# Fitting a minibinder to a DUF1203 protein

The surface this binder covers is a patch of strands bordered by loops. It offers prolines, leucines and aromatic rings to nonpolar side chains, with charged groups and loop backbone available for hydrogen bonds.

The target is a DUF1203 domain-containing protein, or possibly one domain of it: MEIQAIALPTEVAERVWKTMNSPGYGHPASNALAKGHGPCRHCLRPFRIGEEERTLFTYSPFRENGMIPLPGPVFIHTERCERFQQPSGYPVELVAYGAVLDGYDGDQRMVAQRKVADGGHEAMIVEMFEDVAVRYVMVRDLKAGCFDFRVERKVDSDG

The starting binder has 65 residues and three helices: NDLDENSEQYKKDMEEGAKLAIKAWKKLGVPMSKKTAKKFLKMIGVTTLKAAKKYVKRIDKFKEL

Predicted starting complex, target first:
Amino acid sequence: MEIQAIALPTEVAERVWKTMNSPGYGHPASNALAKGHGPCRHCLRPFRIGEEERTLFTYSPFRENGMIPLPGPVFIHTERCERFQQPSGYPVELVAYGAVLDGYDGDQRMVAQRKVADGGHEAMIVEMFEDVAVRYVMVRDLKAGCFDFRVERKVDSDG
Amino acid sequence: NDLDENSEQYKKDMEEGAKLAIKAWKKLGVPMSKKTAKKFLKMIGVTTLKAAKKYVKRIDKFKEL
Repeated sequence: MEIQAIALPTEVAERVWKTMNSPGYGHPASNALAKGHGPCRHCLRPFRIGEEERTLFTYSPFRENGMIPLPGPVFIHTERCERFQQPSGYPVELVAYGAVLDGYDGDQRMVAQRKVADGGHEAMIVEMFEDVAVRYVMVRDLKAGCFDFRVERKVDSDG
Repeated sequence: NDLDENSEQYKKDMEEGAKLAIKAWKKLGVPMSKKTAKKFLKMIGVTTLKAAKKYVKRIDKFKEL
């Protein structure tokens, strides 16, 4: 089976770029030169440290307030970038970075968690999806636990 | 009734929680007024001082990336 990584929607990034506010929360975004690898949640590429600016804003990976993890800071590129478009599989530029993989059911309850240091991300997510209770996986950075992107089972559009 | 918004304890917790949130977001380069911080904490369901302390600890870890 195949998986699909789902980055921050362009609509959200565009609102941040245009307004320099955190959509839905009302407080400002903040620009700075990147001091870490991120990644950018829109394109899912690591920042070039010391060379690229990132925009920090508050984002919820869930539609409803009060969900765990609670809304918190994320990064996107300050300069407009294209949304991540890899058709399937784990983001190839992120395989070198450790991750926490949170599996959620259809009621937004966490029902599984795995940690991957490197190289085994896709295989571990595929294994997590063998449990039918797992409807999607949220990927977080292993070191700080910050939200990165969502993963779903890829639906085959040829069928 | 865990969310009696008129209680003195609720008002006190929101005041102190807002101070914590202001400090945490200032470190990220995001200034917040007390009014803005209280509104944000209420919106995300962080309405006790205990919850605010736990939340800010997570935000502080983000700066380390």

All structures and binding outcomes here are computed, and none is measured experimentally. Each candidate carries substitutions in the binder and is compared with the reference, the best design so far.

## L28P + I44D

What do a proline in helix 1 and an aspartate in helix 2 do? Predicted affinity is far lower, and the binder has no reliable placement. In the reference, binder L28 rests against target L56 and P73, and binder I44 against target P71. Proline may distort the helix, while aspartate brings charge to a nonpolar contact.

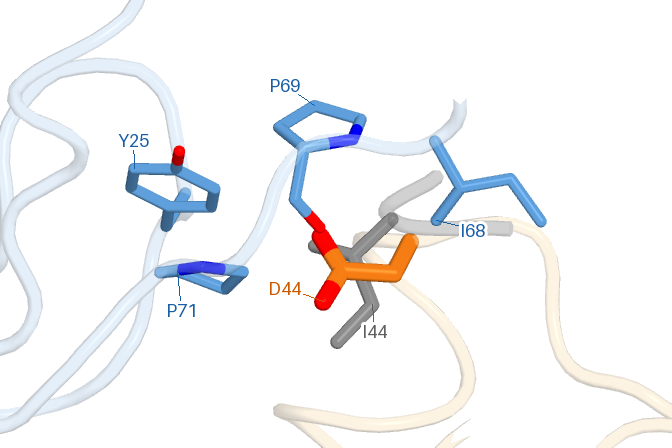
I44D near target Y25, P69 and P71, with the old side chain gray, the new one orange and target residues blue. In every panel, a dashed line is a polar contact in that particular model; a bond that most other predictions lack is treated as absent in the text.

## I44N + F62S

Can polar side chains replace these two hydrophobic ones? Predicted affinity falls sharply, leaving the binding position uncertain. Binder F62, in helix 3, normally lies against target L56, P73, V74, F75 and C146. Serine probably cannot fill that space, though asparagine may also weaken the contact with target P71.

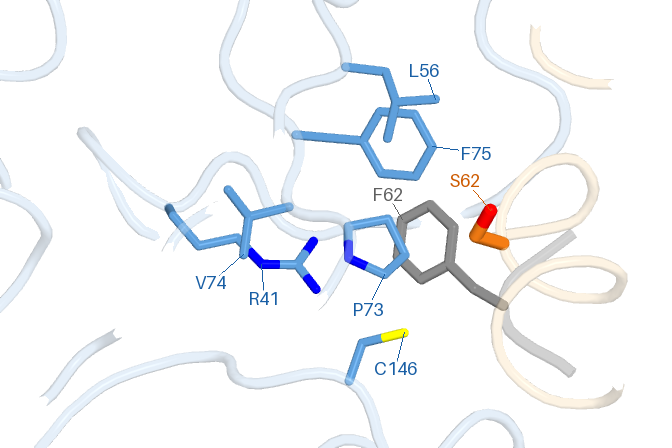
F62S with target L56, P73, V74, F75 and C146.

## M43N + R58V

How do shorter side chains fare in helices 2 and 3? Predicted affinity is lower. Binder N43 keeps its backbone hydrogen bond to target N65 but loses methionine's contact with target Y25. Binder R58 hydrogen-bonds to the backbone of target L70 and P71, which a valine side chain cannot do; it only grazes target A144 and C146.

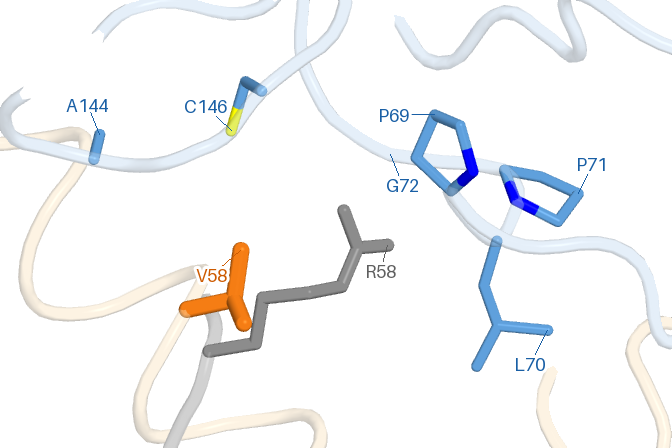
R58V with target L70, P71, A144 and C146.

## P31F + L65Y

Is there room for aromatic rings in the binder's loops? Predicted affinity is much lower, with no dependable bound arrangement. Binder P31 originally brushes target P28, and the terminal L65 sits against target D141 and A144. Lost loop rigidity or crowding at the terminus could be responsible.

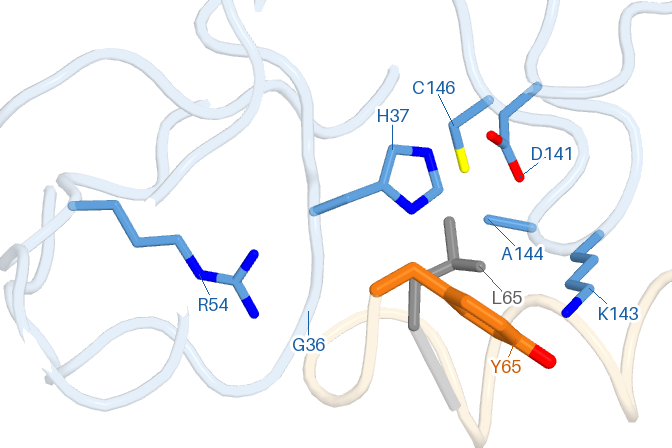
L65Y with target R54, D141 and A144.

## L28F + K61I

What about larger or greasier side chains in helices 1 and 3? The candidate has far lower predicted affinity. Binder F28 keeps target L56 and gains a backbone hydrogen bond to target S30, but leaves target P73. Binder I61 settles against target A144, which lysine only skimmed. Meanwhile, binder R58 loses its bond to target P71, and binder K63 nears the like-charged target K35. These indirect changes may outweigh the gains.

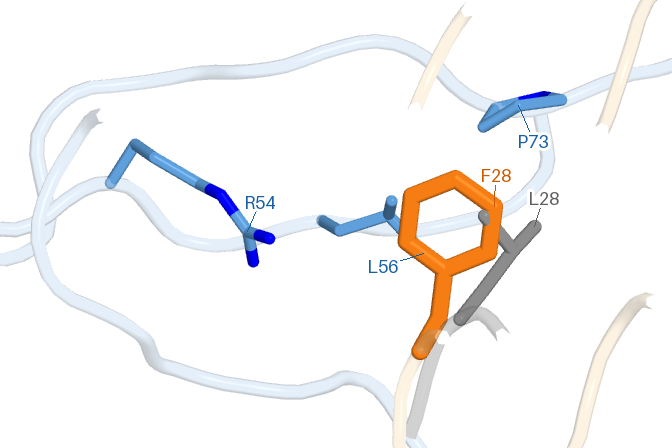
L28F with target R54, L56 and P73.

## M43R + I44W

Does helix 2 accept two bulky neighbors? Predicted affinity drops steeply, and the complex cannot be modelled with confidence. The replaced methionine and isoleucine lie against target Y25 and P71 respectively, so the larger pair may crowd this stretch.

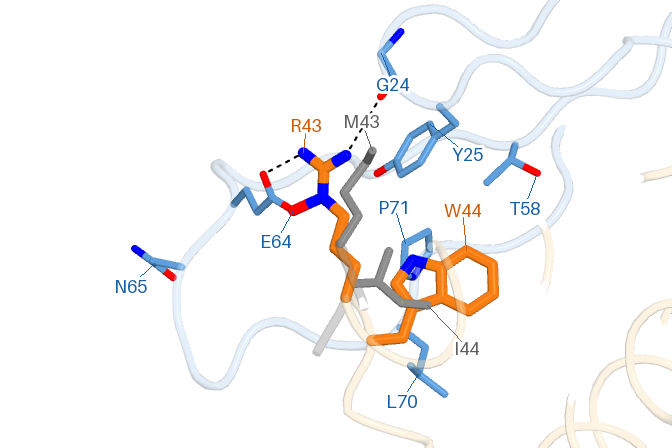
M43R + I44W with target Y25, N65 and P71.

## M43K + L65Q

What happens when these two nonpolar positions turn polar? Predicted affinity is higher, and this candidate becomes the reference. Binder K43 still lies against target Y25, as lysine's long hydrocarbon stem allows. Where leucine offered only nonpolar contact, binder Q65 hydrogen-bonds to target R41, D141 and the backbone of G38. Its own backbone bonds to target G36 and R54. An amide both donates and accepts hydrogen bonds, which plausibly suits this polar corner, although neither substitution is tested alone.

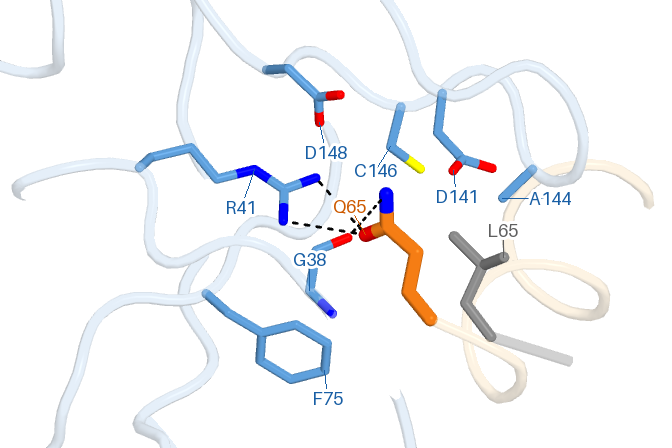
L65Q with target G38, R41, F75 and D141.

## I44N + F62M

Can methionine stand in for phenylalanine, alongside asparagine at 44? Predicted affinity is far lower, and no convincing docking emerges. Methionine is hydrophobic but lacks the flat ring that binder F62 sets against target P73 and F75. I44N again accompanies the change, so its effect at target P71 could equally be the cause.

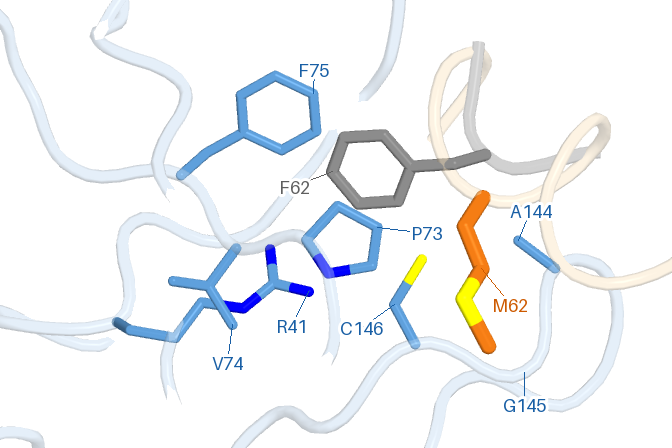
F62M with target P73, V74, F75 and C146.

## F40L + Y55I

Will aliphatic side chains serve in place of two rings? Predicted affinity is much lower, with the binder's location unresolved. Binder F40, in helix 2, nestles against target Y25, H27 and T58. Binder Y55, in helix 3, touches target L70 and hydrogen-bonds to the backbone of P71. Both replacements are smaller, and isoleucine has no hydroxyl to offer.

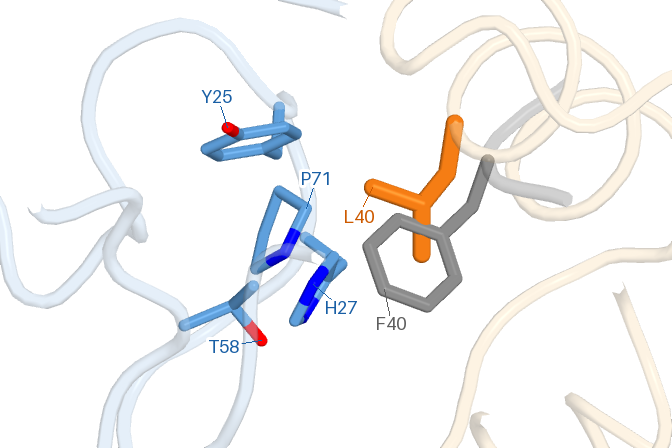
F40L with target Y25, H27 and T58.

## L28H + K63A

How does histidine at 28 pair with alanine at 63? Predicted affinity rises, so both substitutions enter the reference. Binder H28 trades leucine's nonpolar contacts for a backbone hydrogen bond to target S30. Binder A63 makes a backbone bond to target R54, which lysine only grazed.

Binder W25 gains contact with target H27 and L56, while binder Y55 and R58 lose target L70. Removing a positive charge near target R54 may help. The S30 bond is unlikely to be the whole explanation, since binder F28 makes it too.

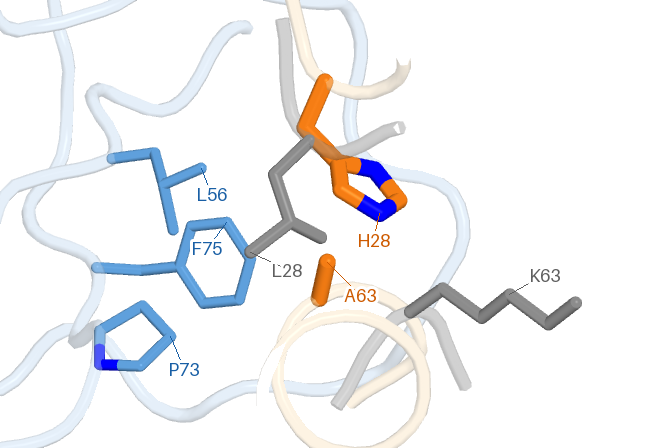
L28H + K63A with target L56, P73 and F75.

## W25Y + F40L

Can two aromatic positions both shrink? The result is far lower predicted affinity. Binder Y25, in helix 1, hydrogen-bonds to target T58 but gives up tryptophan's contacts with target H27, L56 and P73. Binder L40 retains target Y25 and H27 but no longer reaches T58. Shrinking both may leave their shared patch underfilled.

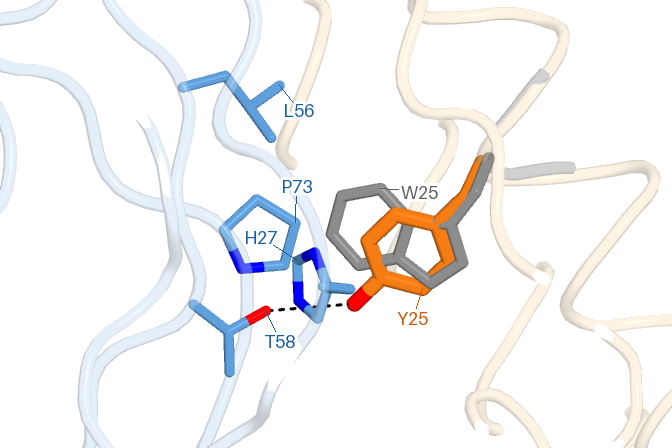
W25Y with target H27, L56, T58 and P73.

## V30P + F40H

What follows from a stiffer loop and a more polar ring? Predicted affinity is sharply lower, and the binding mode is uncertain. In the reference, binder V30 leans on target H27 and P28. Proline may reshape that loop, while histidine may cover target Y25, H27 and T58 less well than binder F40.

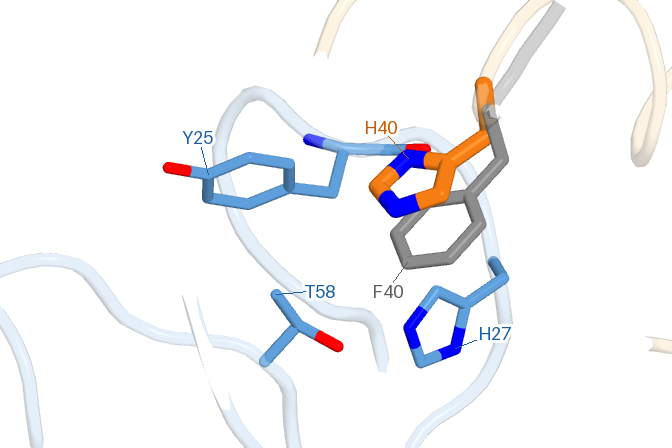
F40H, with the variant laid onto the earlier design's pose, beside target Y25, H27 and T58.

## W25Y + I59V

How does tyrosine at 25 fare with a smaller residue at 59? Predicted affinity is higher, making this the new reference. Binder Y25 keeps only target P73 from tryptophan's contacts. Binder V59, in helix 3, sits against that same proline, which isoleucine had come to touch only lightly, and binder Y55 regains target L70. The pair may fit better around the proline. Because W25Y appears here too, its earlier loss probably reflects F40L or that particular combination.

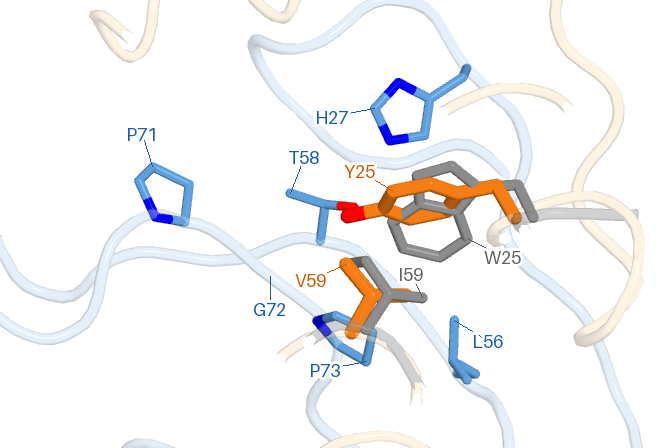
W25Y + I59V with target H27, L56, T58 and P73.

## Y25S + H28T

Can helix 1 manage with small hydroxyl side chains? Predicted affinity falls a long way, with no trustworthy placement. Serine probably cannot reach target P73 as binder Y25 does. Threonine's branching is unfavorable in helices and might disturb the backbone bond that binder H28 makes to target S30.

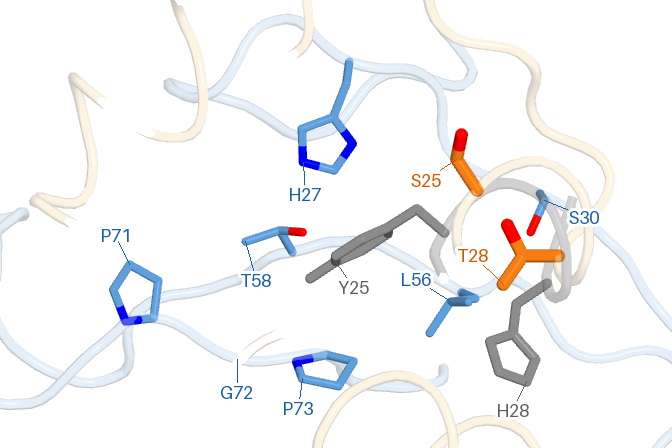
Y25S + H28T with target S30, L56 and P73.

## A63K + Q65L

What if these positions return to their starting residues? Predicted affinity is far lower. Binder A63 lightly touches target R54, L56, P73 and F75, whereas lysine finds no lasting partner. Binder L65 still makes backbone bonds and touches target D141, but loses glutamine's hydrogen bonds to target R41 and D148. This supports a role for the amide, though lysine may share the blame.

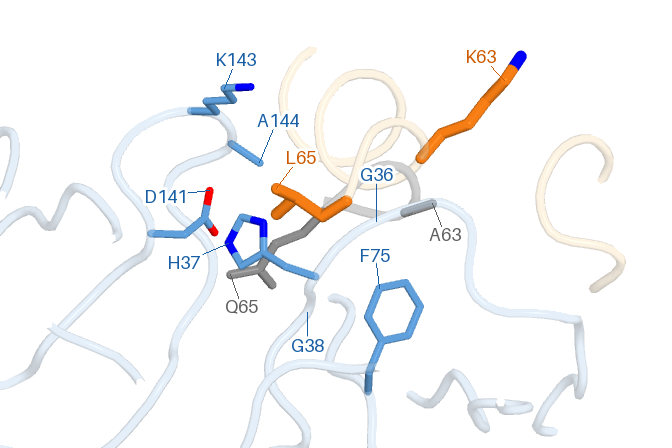
A63K + Q65L with target H37, G38, F75 and D141.

## V46W + Y55S

Can a larger loop residue offset a smaller helix residue? Predicted affinity is much lower, and the modelled complex is unreliable. Binder V46 only skims target L70, so tryptophan may not fit there. Serine is probably too short to reproduce binder Y55's contacts with target L70 and P71.

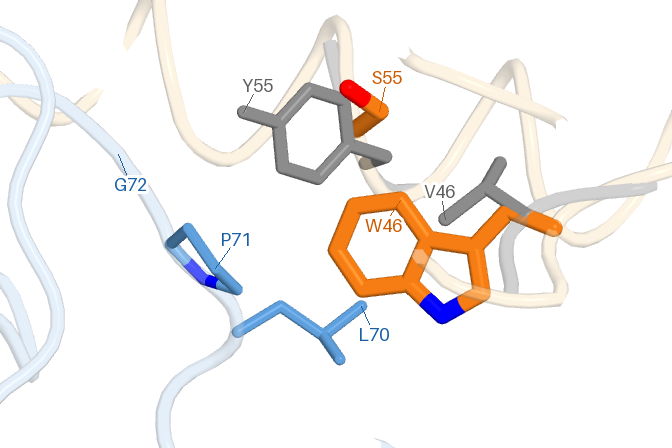
V46W + Y55S, with the variant laid onto the earlier design's pose, beside target L70, P71 and G72.

## What this target wants from a binder

The best design carries W25Y + L28H + M43K + I59V + K63A + L65Q. Its predicted affinity is far higher than the starting binder's, and its interface is modelled with confidence.

Its sequence is: NDLDENSEQYKKDMEEGAKLAIKAYKKHGVPMSKKTAKKFLKKIGVTTLKAAKKYVKRVDKFAEQ

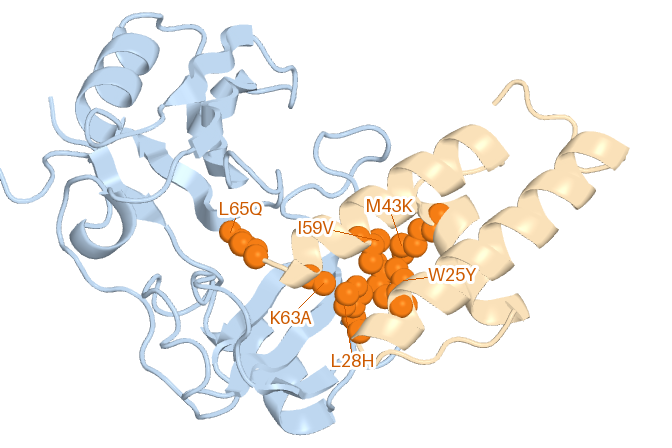
The final complex, with the target pale blue, the binder pale orange and side chains that differ from the start as orange spheres.

The predictions favor a nonpolar, largely aromatic center. Binder F40 covers target Y25, H27 and T58, while binder Y25, V59 and F62 gather around target P73. Binder I44 and Y55 hold the target's L70–P71 stretch, with the tyrosine adding a hydrogen bond, and binder V30, P31 and M32 line target H27 and P28.

Around that center, they favor histidine at binder position 28, a long-stemmed lysine at 43 against target Y25, a small alanine at 63, and glutamine at 65 to hydrogen-bond with target R41 and D148.

They disfavor candidates that replace the binder's rings at 40, 55 or 62, put polar or bulky residues at 44, or add proline at 28 or 30. Every substitution comes paired with another, so these preferences are inferences from combinations.